# Mutating a minibinder against a DUF4286 protein

The target is a DUF4286 domain-containing protein from the Bacteroidota/Chlorobiota group.

Target sequence: MIVYNVTVNIDPSIHKEWLNWMLTKHIPEVMATGCFLENKVLRLIKETENEGYTYAFQYLCESQAKLEEYQKNYAPQLQKDHSTRYKDKFVAFRTVLEVIQ

Starting binder sequence: RRLSDTVEIVRSDGRTKRFDPPDISSIEILFRRGKSGPLYSLKAEVVEDADGNEILRIRWFAVRDGRRRLLASEEFIVRAR

Modelled complex:
Amino acid sequence: MIVYNVTVNIDPSIHKEWLNWMLTKHIPEVMATGCFLENKVLRLIKETENEGYTYAFQYLCESQAKLEEYQKNYAPQLQKDHSTRYKDKFVAFRTVLEVIQ
Amino acid sequence: RRLSDTVEIVRSDGRTKRFDPPDISSIEILFRRGKSGPLYSLKAEVVEDADGNEILRIRWFAVRDGRRRLLASEEFIVRAR
């Protein structure tokens, strides 16, 4: 199994609106692709409000082939939806992780 | 968790930059959130832990008046020993 991890730092001015949109629209749309088994949303605890908030969005995926299906067929539009909506308000990185335990 | 592929850094305008594990020996990206927003530094580096594992450390800093203040740190195993 693998984890598709997206770590986002979001501008404090838009934080609550962005988190609500993530939880009620974006994450549900990612899950509706059928490419992921479950998701986990984590917040990094040691941030100050002035420097933004950092969240990890972790999507559990059955296989590399399923992740490649997501990245080919769904990710471009879903990533564009986020980038267009929150232009200049976030920075992120994406990693792919193997589950060891 | 162990890194199985590349790191993709996403800028505030949606542009991305991709780094494979061998290329991530040490990287620093300076960026603003927006044209006049706060300045940030993201550092990505591969380090060795006490057990000899190679780990990817990604750190975010606020940059103000030439000083860096750590906002967040994440670590992933790149290669286990």

All structures and binding effects described here are computed predictions, and none is an experimental measurement.

## 1. Gly34Ser

Is the binder's Gly34Ser mutant worth pursuing for binding?

Prediction: No, it is expected to bind worse. The starting design has no reliable placement on the target, and putting serine in place of this flexible loop glycine does not supply one, so no contacts explain the decline. The starting design remains the incumbent, the best design so far.

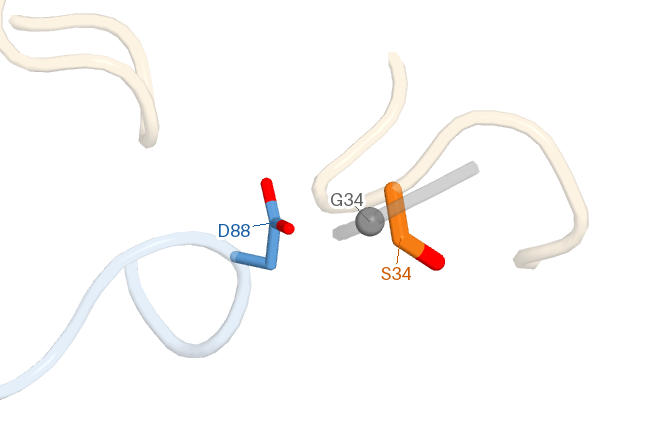
Gly34Ser is shown with the old residue in gray, the new side chain in orange and target Asp88 in blue. These views use one predicted model apiece and draw its polar contacts as dashes; the text follows the consensus of the predictions, so the two can differ.

## 2. Ile29Val and Glu74Gln

Do Ile29Val and Glu74Gln together tend to improve or spoil binding?

Prediction: They tend to improve modelled binding. The binder now takes a defined position, with Gln74 on its sixth strand resting against target Thr7. Val29, on the third strand, makes no consistent contact. Removing a negative charge beside the target's sheet may help, though neither mutation is tested alone. Both enter the new incumbent.

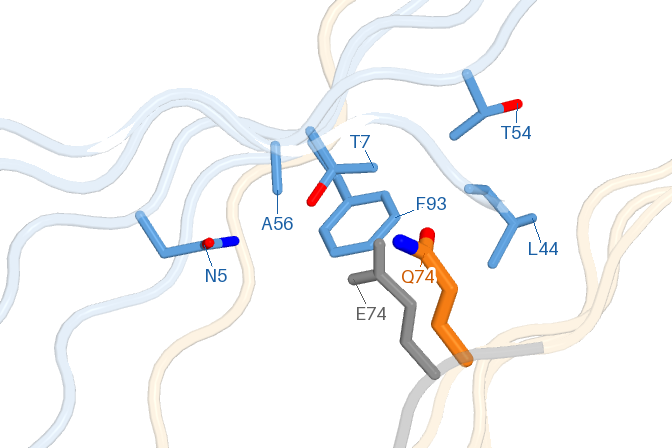
Glu74Gln is shown with target Asn5, Thr7, Leu44 and Phe93 among its neighbours.

## 3. Tyr40Phe and Ala72Ser

Would Tyr40Phe with Ala72Ser be a gain or a loss for binding?

Prediction: Neither, as computed binding is about the same. On the binder's fourth strand, Tyr40 only grazes target Glu51, whereas Phe40 lies against target Asn9, Glu51 and Val91. Position 72, on the sixth strand, brushes target Leu44 as either residue. Elsewhere, binder Ser12 gains a hydrogen bond to the backbone of target Phe90, while binder Leu71 leaves target Glu51. Neither mutation is kept.

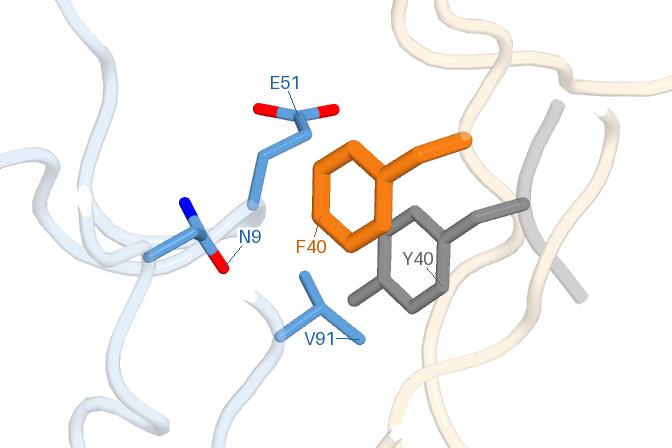
Tyr40Phe is shown with target Asn9, Glu51 and Val91.

## 4. Ala72Ser

Suppose Ala72Ser alone were present. Would this become a poorer binder?

Prediction: Yes, a poorer one is expected. Binder Ala72 has only a glancing contact with target Leu44, yet with serine the binder has no dependable placement. So light a contact does little to explain this. Since the previous pair breaks even, Tyr40Phe may be offsetting a cost of serine there. The incumbent keeps Ala72.

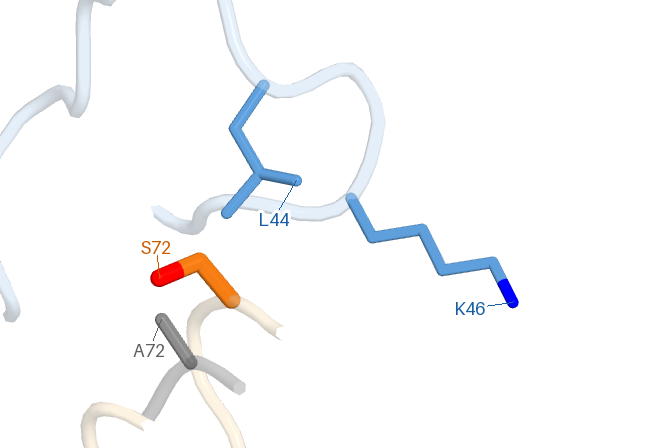
Ala72Ser is shown with target Leu44 and Lys46.

## 5. Phe31Met, Glu45Asp and Phe76Arg

Should the mutant with Phe31Met, Glu45Asp and Phe76Arg be considered a downgrade from the incumbent?

Prediction: No, it is a large predicted upgrade. On the sixth strand, Phe76 lies against target Phe93 and Leu97, while Arg76 instead hydrogen-bonds to the backbone of target Val96. Third-strand Met31 covers target Val91 as phenylalanine does, and fourth-strand position 45 has no lasting contact either way.

Binder Ser12 and Gln74 gain hydrogen bonds to the target's Phe90 backbone and Thr95, respectively, and binder Arg33 reaches target Ile10. Binder Ile58, Trp60 and Leu71 lose their respective contacts with target Phe93, Asn9 and Glu51. Directional hydrogen bonds may fix the binder's position better than the lost packing, but this mutant cannot separate the three mutations. All are carried forward.

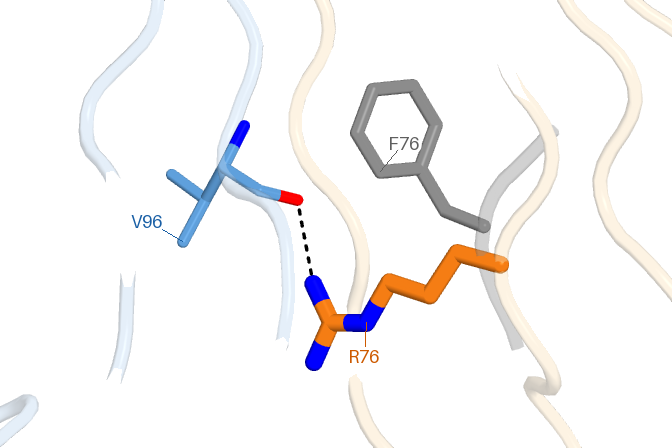
Phe76Arg is shown with target Val96, the earlier binder superimposed on the new pose.

## 6. Ser12Gln and Leu71Phe

How does the mutant with Ser12Gln and Leu71Phe compare with the incumbent?

Prediction: It probably underperforms by a wide margin. In a binder loop, Ser12 sits against target Asp88, pairs with it backbone to backbone and hydrogen-bonds to the backbone of target Phe90. Sixth-strand Leu71 leans on target Lys46. The mutant has no convincing bound arrangement. Glutamine may be too long for the loop's close fit, or phenylalanine too bulky. Neither is kept.

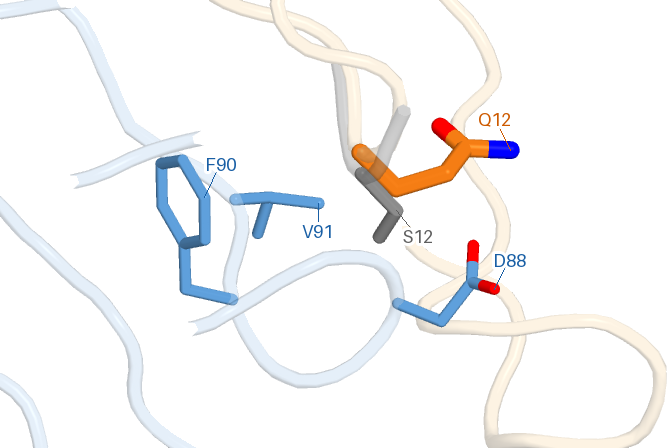
Ser12Gln is shown with target Asp88, Phe90 and Val91.

## 7. Glu8Ser, Tyr40Ile and Leu42Ile

Is the mutant with Glu8Ser, Tyr40Ile and Leu42Ile worth pursuing?

Prediction: No, it is expected to bind far worse. First-strand Glu8 holds target Arg94 through backbone pairing, packing and a salt bridge. On the fourth strand, Tyr40 touches and hydrogen-bonds to target Asn9, and Leu42 meets target Phe93. The mutant cannot be placed reliably, perhaps because serine lacks the charge or the beta-branched isoleucines fit poorly. The incumbent stands.

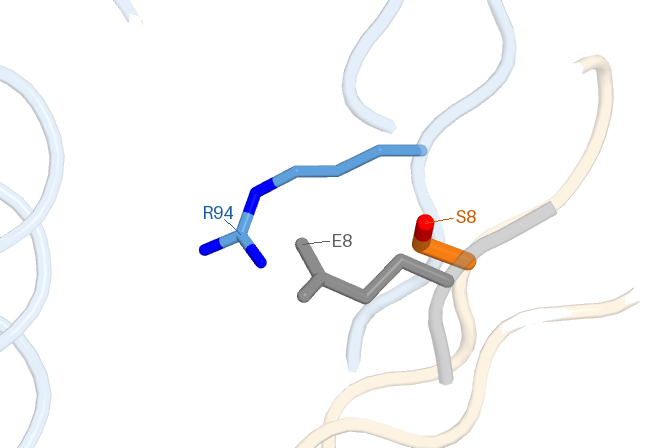
Glu8Ser is shown with target Arg94.

## 8. Arg33Asp and Tyr40Gln

Do Arg33Asp and Tyr40Gln tend to improve or spoil binding?

Prediction: They tend to spoil modelled binding severely. Third-strand Arg33 forms a salt bridge with target Asp11, hydrogen-bonds to target Asn9 and the Glu51 backbone, and nestles among target Ile10, Asp11, Lys89 and Phe90. Aspartate is shorter and would plausibly repel Asp11, while Gln40 removes the ring lying against target Asn9. No clear binding position remains, and both mutations are dropped.

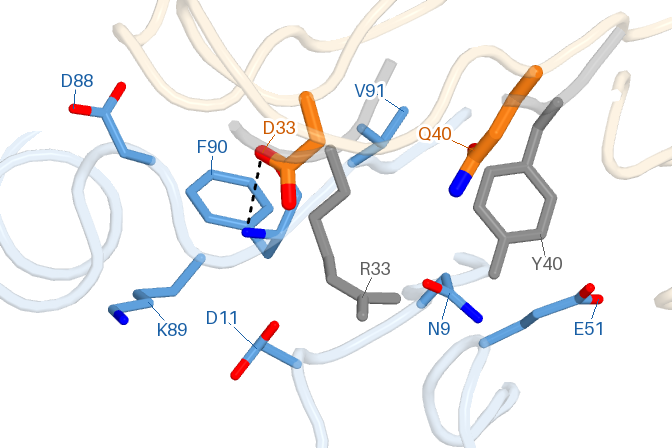
Arg33Asp and Tyr40Gln are shown with target residues including Asn9, Asp11, Glu51 and Phe90.

## 9. Arg33Phe and Leu71Phe

Would Arg33Phe with Leu71Phe be a gain or a loss?

Prediction: A large computed loss. The mutant finds no settled position. Phe33 offers bulk but cannot reproduce arginine's salt bridge to target Asp11 or its side-chain hydrogen bonds. However, Leu71Phe, beside target Lys46, also appears in mutant 6 and could contribute to both losses. The incumbent is unchanged.

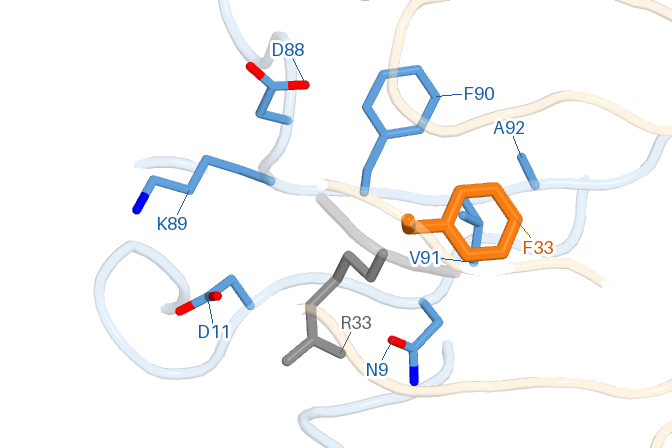
Arg33Phe is shown near target Asn9, Asp11, Lys89 and Phe90, the mutant superimposed on the earlier design's pose.

## 10. Arg11Ser, Gln74Met and Ile77Val

Suppose Arg11Ser, Gln74Met and Ile77Val were present. Would this become a poorer binder?

Prediction: Yes, a much poorer one is expected. First-strand Arg11 only skims target Phe90, and sixth-strand Ile77 has no persistent contact. Binder Gln74, by contrast, hydrogen-bonds to target Thr95 and touches target Leu97. Losing its amide is a plausible reason the mutant lacks a reliable placement, although the other mutations may matter too. None is adopted.

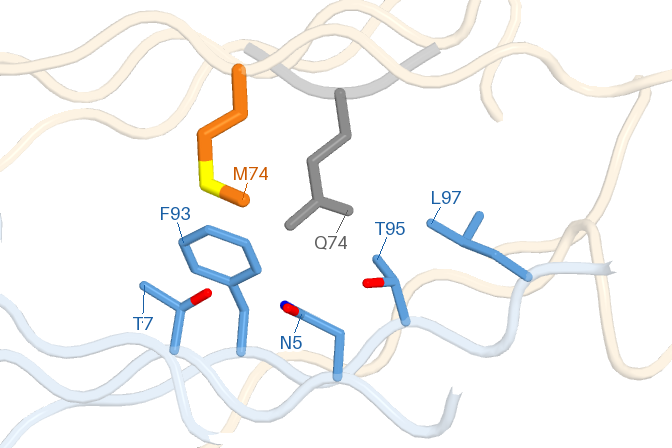
Gln74Met is shown with target Asn5, Thr7, Phe93, Thr95 and Leu97.

## 11. Arg76Phe

Should the Arg76Phe reversion be considered a downgrade from the incumbent?

Prediction: Yes, a large predicted downgrade. Phe76 rests on target Leu97 but gives up the hydrogen bond to the target's Val96 backbone, and binder Gln74 loses its bond to target Thr95. New packing by binder Leu3, Tyr40 and Ile58, against target Glu98, Glu51 and Phe93 respectively, does not compensate. This single mutation isolates the value of Arg76, which seems to lie in polar anchoring. Arginine stays.

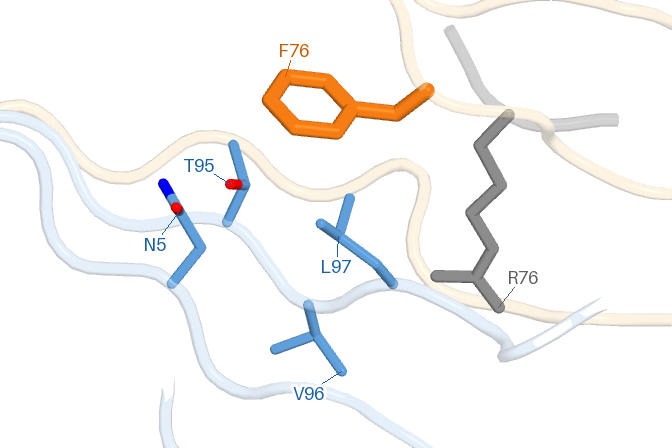
Arg76Phe is shown with target Asn5, Thr95, Val96 and Leu97.

## 12. Glu8Ile

How does Glu8Ile affect the binder compared with the incumbent?

Prediction: The mutant probably underperforms badly. Its position on the target becomes uncertain. Isoleucine suits a strand and could in principle keep the backbone pairing with target Arg94, but it cannot form the salt bridge. Together with mutant 7, this suggests that the negative charge matters. The incumbent retains Glu8.

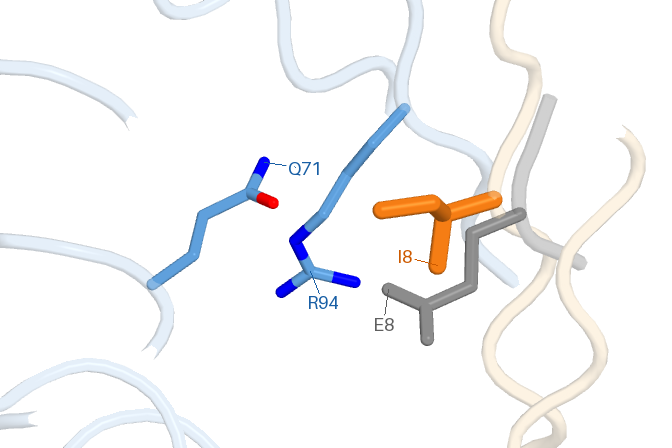
Glu8Ile is shown with target Gln71 and Arg94.

## 13. Arg33Asn and Arg76Tyr

Is the mutant with Arg33Asn and Arg76Tyr worth pursuing?

Prediction: No, its computed binding is far worse. Asn33 touches target Lys89 and Phe90 and hydrogen-bonds to their backbones, but lacks arginine's links to target Asn9, Asp11 and Glu51. Tyr76 trades the bond to target Val96 for contact with target Leu97.

Binder Ser12 and Gln74 lose their bonds to target Phe90 and Thr95. Binder Ser4 gains backbone pairing with target Val96, and binder Leu3 and Ile58 meet target Ile2 and Phe93. Losing Arg76 could suffice to explain the result, so the cost of Asn33 is uncertain. Neither is kept.

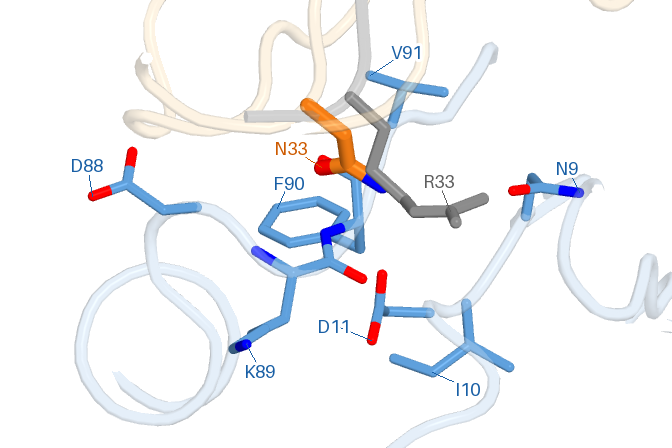
Arg33Asn is shown with target residues including Asn9, Asp11, Lys89 and Phe90.

## 14. Ile9Val, Arg69Tyr and Arg76Phe

Do Ile9Val, Arg69Tyr and Arg76Phe tend to improve or spoil binding?

Prediction: They tend to spoil modelled binding greatly. First-strand position 9 grazes target Ala92 and Phe93 either way, and sixth-strand position 69 loses a faint contact with target Thr48. Phe76 again lies on target Leu97, with the hydrogen bonds to target Val96 and Thr95 gone. Binder Ile58, Trp60 and Leu71 regain the packing lost in mutant 5. Arg76Phe probably accounts for much of the decline, and the incumbent stands.

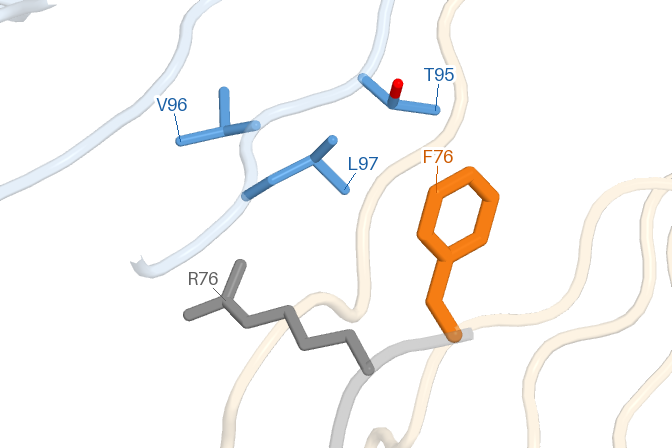
Arg76Phe is shown with target Thr95, Val96 and Leu97.

## 15. Leu71Asp

Would Leu71Asp be a gain or a loss?

Prediction: Neither one, with expected binding about level. Leucine's packing against target Lys46 becomes a salt bridge, and binder Gln74 adds packing against target Thr95. The charge pair may only repay the lost nonpolar contact and the cost of stripping water from the charges. Leu71 stays.

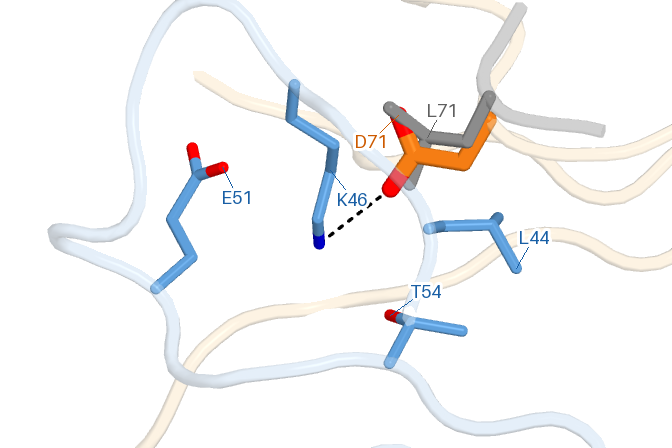
Leu71Asp is shown with target Leu44, Lys46, Glu51 and Thr54.

## 16. Tyr40Phe

Suppose Tyr40Phe alone were added. Would this become a poorer binder?

Prediction: No, a better one is expected. Removing the hydroxyl sacrifices a hydrogen bond to target Asn9, but the ring still lies against that residue and now also meets target Val91. A wholly nonpolar ring seems to suit the valine better, consistent with mutants 3 and 4. This mutant becomes the incumbent.

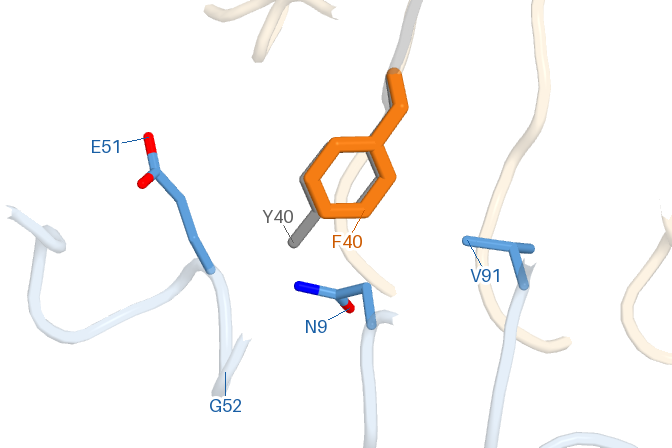
Tyr40Phe is shown with target Asn9, Glu51, Gly52 and Val91.

## What does this target want from a binder?

The best design overall is mutant 16, predicted to bind far better than the start. It carries Ile29Val, Phe31Met, Tyr40Phe, Glu45Asp, Glu74Gln and Phe76Arg.

Final binder sequence: RRLSDTVEIVRSDGRTKRFDPPDISSIEVLMRRGKSGPLFSLKADVVEDADGNEILRIRWFAVRDGRRRLLASQERIVRAR

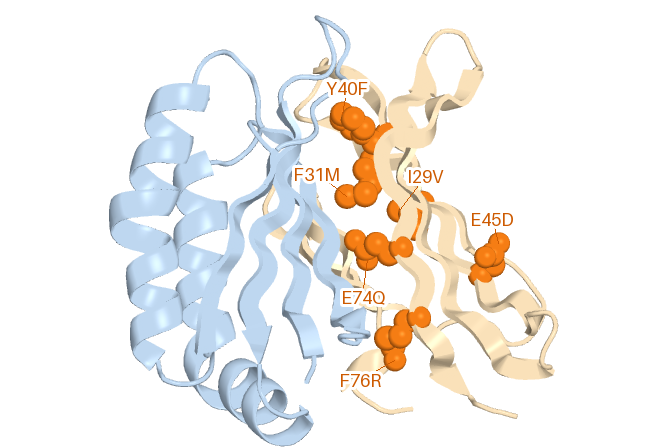
The final complex is shown with the target in pale blue, the binder in pale orange and the side chains that differ from the start as orange spheres.

The predictions favor a binder that pairs with the target's backbone, through binder Glu8, Val10 and Ser12 opposite target Arg94, Ala92 and Asp88. Beside this pairing, nonpolar binder residues Met31, Phe40, Leu42, Ile58 and Trp60 cover target Val91 and Phe93.

Single mutations give the clearest support for three binder side chains: glutamate at 8 facing target Arg94, arginine at 76 reaching the target's Val96 backbone, and phenylalanine over tyrosine at 40. Combined mutations suggest, less firmly, keeping a small polar serine at 12, a long cationic arginine at 33 for target Asp11, and glutamine at 74 for target Thr95. Binder position 71 accepts leucine or aspartate.

The predictions disfavor trading the polar anchors for hydrophobic side chains, even when extra packing appears elsewhere. Serine alone at binder position 34 or 72 fares worse in the early designs, and phenylalanine at 71 and nonaromatic residues at 40 remain suspect, though neither is tested alone.